# Recognition of a DUF4440 protein by a nanobody

The target is a DUF4440 domain-containing protein from Nocardioides, possibly one domain of a longer chain. The site is a largely nonpolar face of β-strands, bordered by a helix and a loop. The binder is a 124-residue nanobody, numbered sequentially rather than by an antibody scheme.

Target sequence: MGDDVAAMDALFAPGPATVRGDPSGLVVGHQQIHDFRVGRGGAPPRRVVDVHVQRLGPDAAVVVAVTARLQGGQGLQTQVWRRSDVHPGPAGWAVVAAHVS

Starting nanobody: QVQLQESGGGLVQAGGSLRLSCATSTHLNRLYTMAWFRQAPGKEREFVAVLRLALDDTDYANSVKNRFTISRDNAKNTVYLQMNSLKPEDTAVYYCAAMPALVSRVKPEYVDNWGQGTQVTVSS

The two are predicted to dock like this:
């Protein structure tokens, strides 16, 4: 399991309100998140090794993911997921906000 | 890395029922999203049902909604697909699939591990 710009684009909700932050700054908008990833050449290799989820009703959840880097060390991501009928593909869940550390 | 083995397929008349089982080599926990796909001859594998363990959420392809139910038994490390009101167009090889916990889309390209498949044939 590695990184893939196309897979990460599919993870995030389309539209201008989607946000992603990390220690280097905040990126606002799905297109802007895509452009950030392309300019960086993708994301560092990571594997999800644990997840913690708090549902906020039937259509939303807060997810905290613990990741392991290929070269060692851990990261944390906090994500807000929403169910959406407009998200392409089956089971329309997508990330509307993420903070990556 | 997780190994998956389907069973429970067979020949059934239209209107009948079958329950497929998918035995897993490891505990079903929140790090997995489990799904069933199917493939009819000459067609691509298509999504049938998904169980997102992290979100405690299930969903179905429109063609099987209200007829099929995905479920699990964690004590037996097994995922099930209960198929009711079967139709000839449900004829296919059914595959159990495991993918990462955090997938927004359920597509064959995101699957980490496939089972061997079990044939379901629905006769008219």
């Amino acid at each position: 399991m590695g990184d893939d710009v196309a897979a990460m684009d599919a993870l995030f909700a389309p539209g201008p309100a989607t946000v992603r932050g990390d220690p280097s700054g905040l990126v606002v908008g799905h297109q802007q998140i895509h452009d950030f990833r392309v300019g960086r050449g993708g994301a560092p290799p990571r594997r999800v090794v644990d997840v913690h989820v708090q549902r906020l009703g039937p259509d939303a959840a807060v997810v905290v993911a613990v990741t392991a880097r290929l070269q060692g060390g851990q990261g944390l991501q906090t994500q807000v997921w929403r169910r959406s009928d407009v998200h392409p593909g089956p089971a329309g869940w997508a990330v509307v906000a993420a903070h990556v550390s | 890395q997780v190994q998956l083995q389907e069973s429970g397929g067979g020949l059934v008349q239209a209107g009948g029922s079958l329950r497929l089982s998918c035995a897993t080599s490891t505990h079903l926990n929140r790090l997995y999203t489990m799904a069933w796909f199917r493939q009819a001859p000459g067609k691509e594998r298509e999504f049938v049902a998904v169980l997102r363990l992290a979100l405690d959420d299930t969903d179905y392809a429109n063609s099987v909604k209200n007829r099929f139910t995905i479920s699990r038994d964690n004590a037996k490390n097994t995922v099930y697909l209960q198929m009711n009101s079967l139709k000839p167009e449900d004829t296919a090889v059914y595959y159990c699939a495991a993918m990462p916990a955090l997938v927004s889309r359920v597509k064959p390209e995101y699957v980490d591990n496939w089972g061997q498949g079990t044939q379901v044939t629905v006769s008219s």

All structures and binding changes here are computed by a prediction model, not measured. Each variant carries two binder substitutions and is compared with the baseline, the best design up to that point, so neither substitution can take sole credit or blame.

## The strand face and its aromatic patch

With leucine in place of Arg30 and phenylalanine in place of Leu55, the nanobody is predicted to bind far worse. Arg30 forms a salt bridge with target Asp50 and a hydrogen bond to the backbone of target Val51, neither possible for a leucine side chain. Leu55 rests on target Trp93. The variant has no reliable placement, so its contacts are unknown.

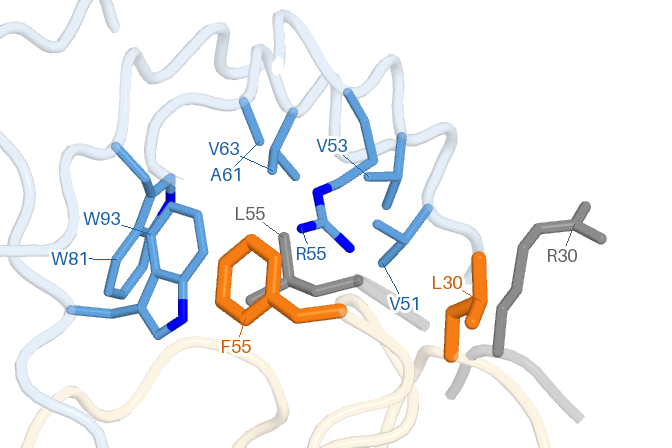
Leu30 and Phe55 with target Val51, Arg55 and Trp93; old side chains are gray, new ones orange and target residues blue. The close-ups each come from a single predicted structure, whose polar contacts are dashed; the text counts only contacts that most of the models share.

Leucine in place of Ser104, with alanine in place of Arg105, is expected to enhance affinity and becomes the baseline. Serine hydrogen-bonds to the backbone of target Ala10, whereas leucine lies against target Trp81, Trp93 and Ala94. Ala105 gives up arginine's contacts with target Ala10, His87 and Pro88. Covering the two tryptophans with a nonpolar side chain plausibly outweighs these losses.

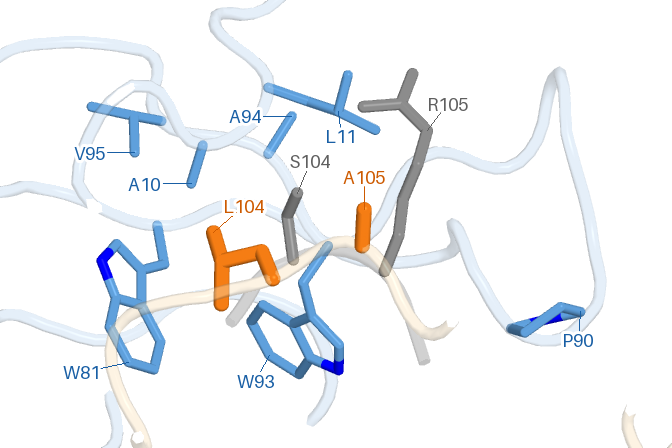
Leu104 and Ala105 with target Ala10, Trp81 and Trp93.

Glycine in place of Leu31 and serine in place of Leu104 come out far behind in the prediction, with no dependable pose. Two hydrophobic contacts are probably weakened at once: Leu31 covers target Val49, Asp50 and Val51, and Leu104 covers the tryptophans.

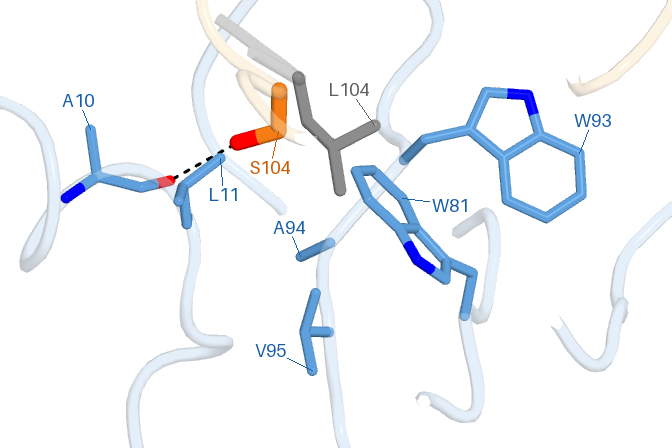
Serine at binder position 104 with target Trp81 and Trp93.

The variant with valine in place of Leu55 and isoleucine in place of Val103 outperforms in silico and is carried forward. Position 55 exchanges target Arg55, Trp81 and Trp93 for target Val53. Val103 only grazes target Ala10, but the longer isoleucine reaches target Met1 and Leu11, perhaps improving the nonpolar fit.

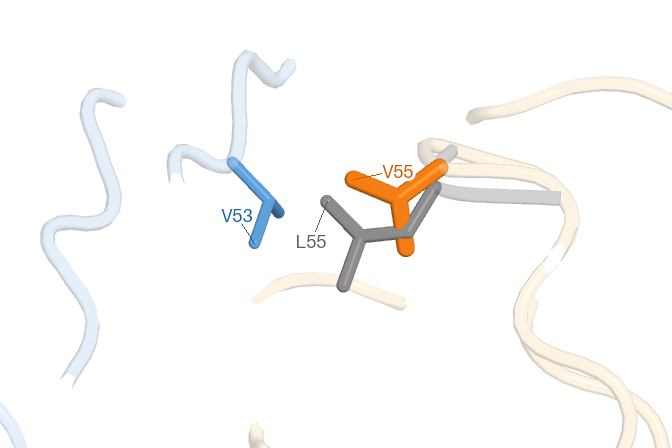
Val55 with target Val53, the old binder overlaid on the new pose.

## The helix and the neighbouring strands

Proline in place of Ile103 and arginine in place of Tyr110 make a much poorer predicted binder, which the model cannot place reliably. Both old residues touch target Leu11, and Tyr110 also hydrogen-bonds to the backbone of target Ala7. Proline may distort the binder's CDR3 loop, while arginine brings charge to a nonpolar surface.

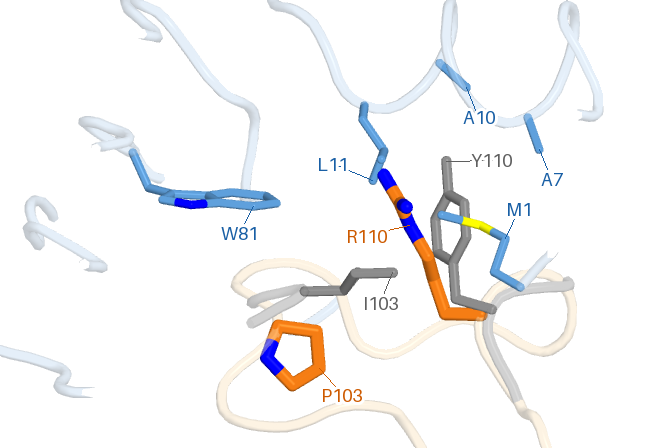
Pro103 and Arg110, overlaid on the earlier pose, with target Met1, Ala7 and Leu11.

Alanine in place of Val55, together with proline in place of Leu104, is expected to reduce affinity. Alanine still meets target Val53. Proline keeps both tryptophans but trades target Val63 for Ala61, and binder Phe47, Asp59 and Val106 lose contacts with target Pro90. The stiffer backbone may pull the binder off that loop.

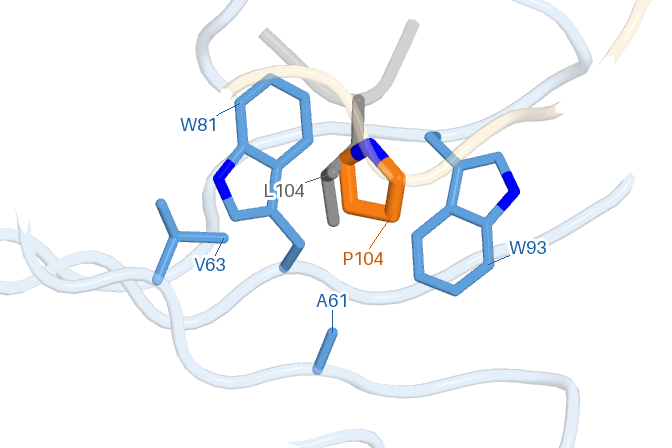
Pro104 with target Ala61, Val63, Trp81 and Trp93.

With proline in place of Ala54 and serine in place of Ala105, the design underperforms badly in silico and finds no settled pose. Ala54 brushes target Val53, and Ala105 sits against target Trp93. A constrained CDR2 backbone or a hydroxyl beside the aromatic ring could be responsible.

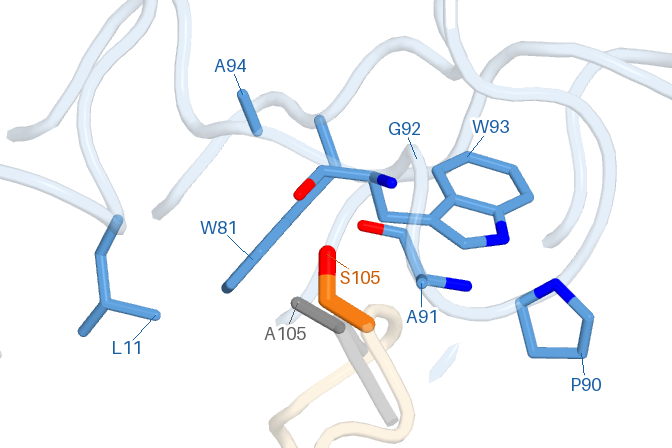
Ser105, overlaid on the earlier pose, with target Trp81 and Trp93.

A variant with glutamine in place of Leu102 and asparagine in place of Tyr110 is predicted to bind better and becomes the baseline. Glutamine keeps leucine's contact with target Val48 and adds Val51. Asparagine loses tyrosine's hold on target Ala7 and only skims Leu11. These contacts do not readily explain the gain.

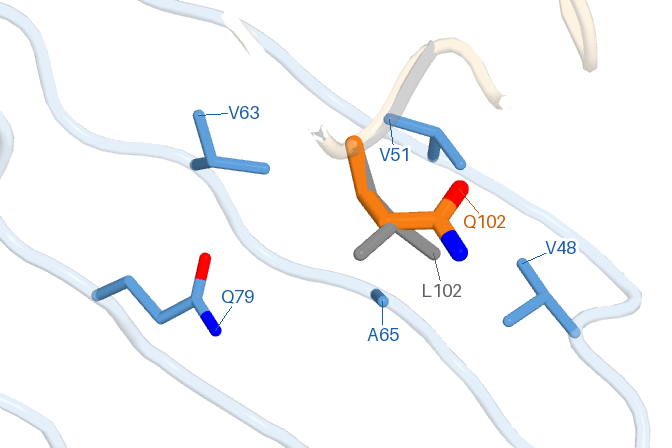
Gln102 with target Val48, Val51 and Gln79.

Methionine in place of Arg30 and tryptophan in place of Asn110 come out behind in the prediction. Tryptophan spreads over target Ala7, Met8 and Leu11, but methionine loses arginine's hydrogen bond to the backbone of target Val51. More contact with the helix does not appear to compensate.

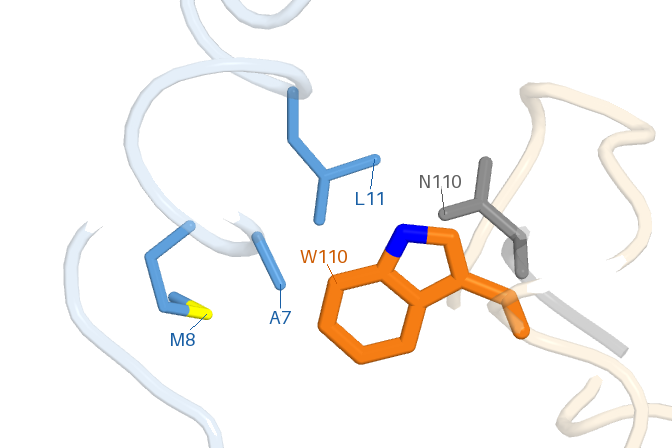
Trp110 with target Ala7, Met8 and Leu11.

## The tryptophans and the adjoining loop

Lysine in place of Arg52, with valine in place of Ala105, gives a poorer predicted binder. Position 52 makes only glancing contact either way. Valine retains target Trp93 and adds Trp81 and Ala91, so the contacts offer no clear cause, although crowding is possible.

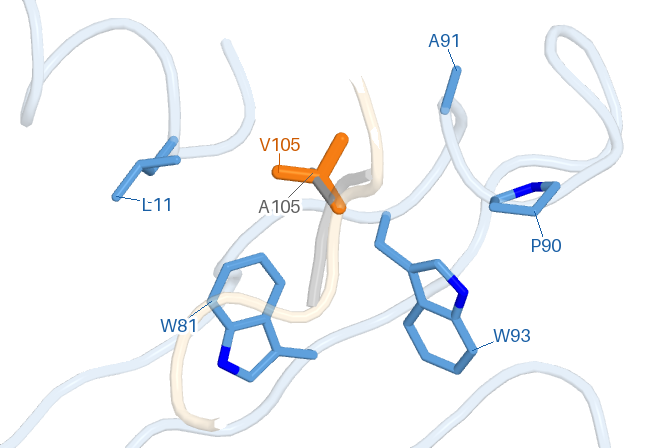
Val105 with target Trp81, Ala91 and Trp93.

Leucine in place of Gln102 and threonine in place of Leu104 are expected to reduce affinity sharply, and no trustworthy pose emerges. Earlier baselines accommodate Leu102, so suspicion falls on threonine, shorter and more polar than the leucine spanning target Val63, Trp81 and Trp93.

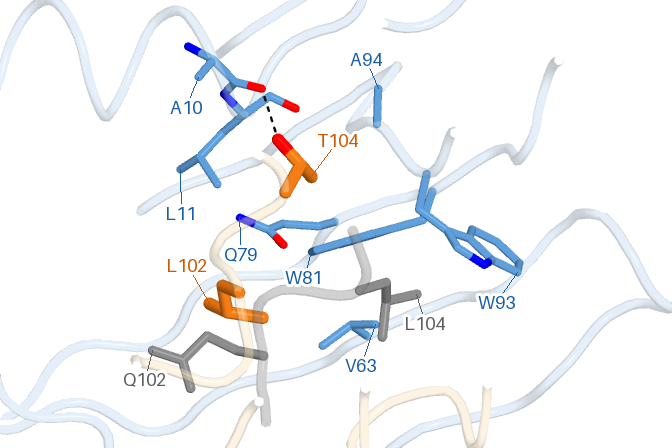
Leu102 and Thr104 with target Val63, Gln79, Trp81 and Trp93.

With glycine in place of Leu104 and histidine in place of Lys107, the nanobody is predicted to bind much worse, and its position is uncertain. Glycine has no side chain to cover the tryptophans, and histidine may not reproduce lysine's contact with target Ala91.

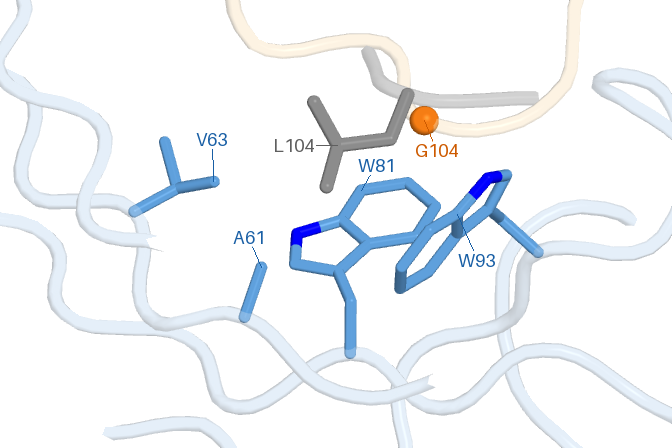
Gly104, overlaid on the earlier pose, with target Val63, Trp81 and Trp93.

Tryptophan in place of Asp59 and phenylalanine in place of Gln102 underperform greatly in silico. Tryptophan lies along the target's Pro90 loop but forfeits the salt bridge to target Arg83. Phenylalanine leaves target Val48 and Val51 for Val63, Ala65, Gln77 and Gln79. The pose shifts, and binder Asp57 loses its salt bridge to target Arg55, suggesting that added bulk cannot replace paired charges.

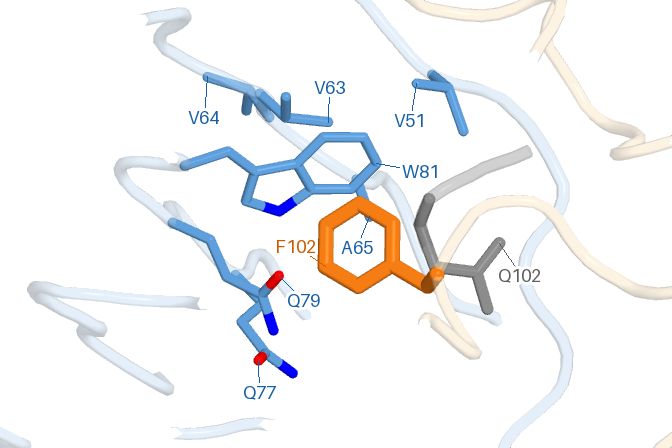
Phe102 with target Val63, Ala65, Gln77 and Gln79.

Glutamate in place of Asp57, with proline in place of Lys107, comes out far behind in the prediction. Glutamate preserves the bridge to target Arg55. Position 107, however, moves from target Ala91 to Leu11, and binder Val106 loses its backbone hydrogen bond with target Pro90. Disruption of this loop pairing is the likelier cause.

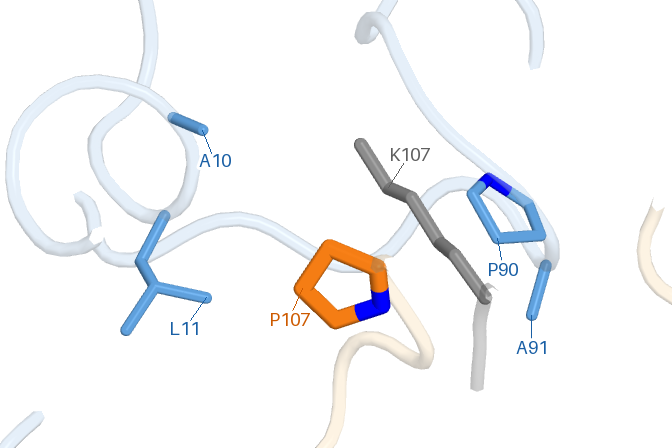
Pro107 with target Leu11, Pro90 and Ala91.

Glutamate in place of Asp59 and asparagine in place of Pro100 yield a better predicted binder, which is carried forward. Glutamate keeps target Arg83 and Pro90, and asparagine brushes target Val48 and Val51, where proline has no steady contact. The larger change is indirect: binder Gln102 leaves target Val48, settles against Val63 and Ala65, and hydrogen-bonds to Gln77. Removing proline may free CDR3 to adopt this fit.

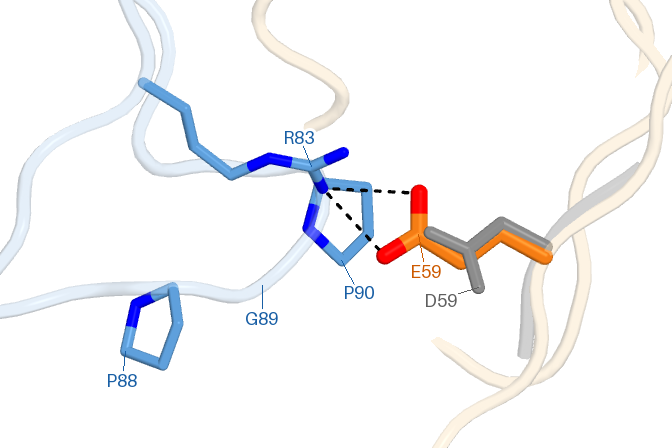
Glu59 with target Arg83 and Pro90.

## The centre and edges of the sheet

Phenylalanine in place of Ala101 and tyrosine in place of Gln102 are expected to reduce affinity greatly. Position 101 moves from target Val51 to Arg55, Ala61 and the tryptophans, while tyrosine meets Trp81 and lacks the bond to Gln77. The pose shifts and binder Asp57 loses its salt bridge, as though the rings cannot fit the original arrangement.

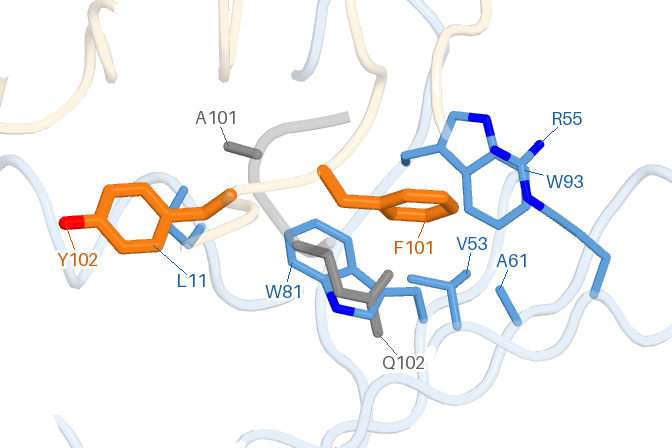
Phe101 and Tyr102 with target Arg55, Trp81 and Trp93, the old binder overlaid on the new pose.

With proline in place of Leu31 and threonine in place of Leu104, the design is a far poorer predicted binder and lacks a credible pose. Shorter side chains probably leave both the target strand from Val49 to Val51 and the tryptophan patch poorly covered.

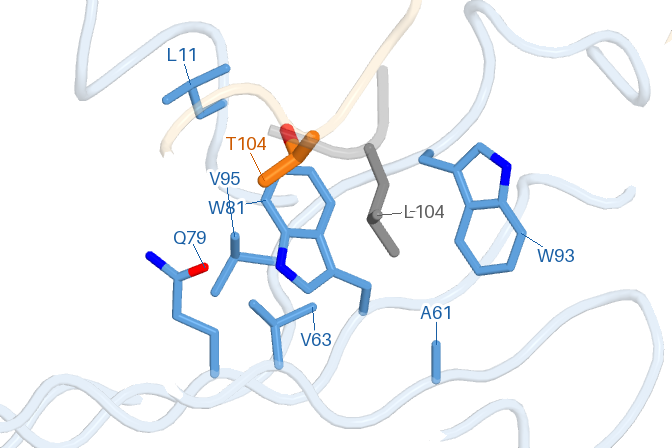
Thr104, overlaid on the earlier pose, with target Val63, Trp81 and Trp93.

Valine in place of Leu31 and leucine in place of Lys107 are predicted to bind far worse, again without a reliable placement. Valine may lack leucine's reach across target Val49, Asp50 and Val51, or the loss may come from replacing lysine beside target Ala91.

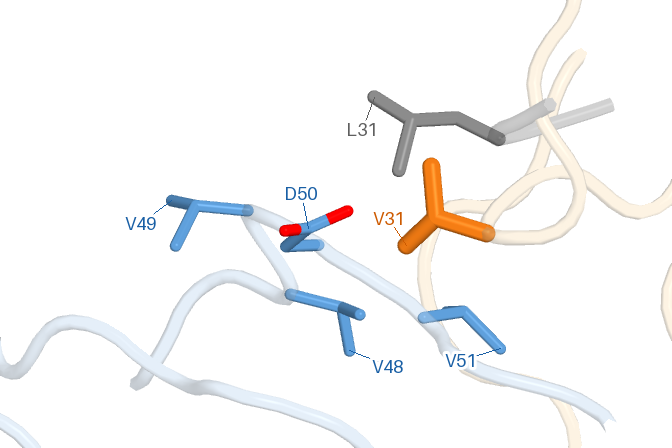
Val31 with target Val49, Asp50 and Val51.

Isoleucine in place of Leu104, with tyrosine in place of Val106, underperforms by a wide margin in silico. Isoleucine keeps all of leucine's partners. Tyrosine moves to target Ala91 and Trp93, losing the backbone hydrogen bond with Pro90, and binder Glu59 and Lys107 lose their contacts with that loop. Its disturbance seems the more probable explanation.

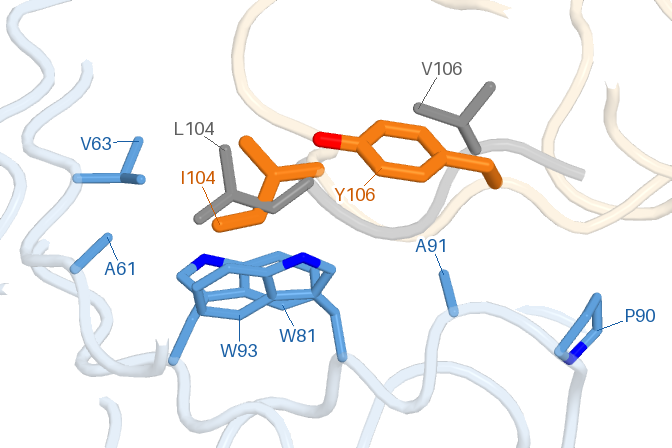
Ile104 and Tyr106 with target Trp81, Pro90, Ala91 and Trp93.

## The interface as a whole

The best design carries Val55, Glu59, Asn100, Gln102, Ile103, Leu104, Ala105 and Asn110. It is predicted to bind far better than the starting nanobody, with a confidently modelled interface.

Its sequence: QVQLQESGGGLVQAGGSLRLSCATSTHLNRLYTMAWFRQAPGKEREFVAVLRLAVDDTEYANSVKNRFTISRDNAKNTVYLQMNSLKPEDTAVYYCAAMNAQILAVKPENVDNWGQGTQVTVSS

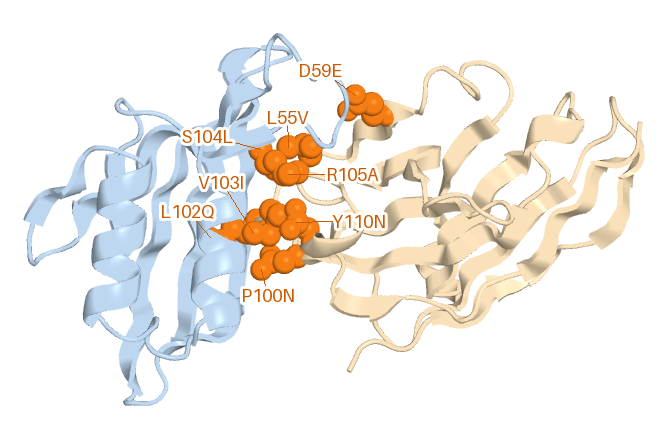
The complex, with the target pale blue, the binder pale orange and side chains that differ from the start as orange spheres.

The predictions favor a nonpolar centre: binder Leu104 over target Val63, Trp81 and Trp93, flanked by Ile103 against target Leu11 and a small Ala105 against Trp93. Binder Leu31 and Val55 cover the strand running from target Val49 to Val53.

Around this centre they favor matched polar groups: binder Arg30 at target Asp50 and the Val51 backbone, acids at binder positions 57 and 59 facing target Arg55 and Arg83, and binder Gln102 reaching target Gln77. Binder Val106 and Lys107 hold the target loop at Pro90 and Ala91.

With the caveat that every substitution is tested in a pair, the predictions disfavor replacing Leu31, Leu104 or Arg30, placing aromatic rings at positions 101 and 102, introducing prolines into the contact loops, and adding contacts at the expense of the salt bridges or the backbone bond to target Pro90.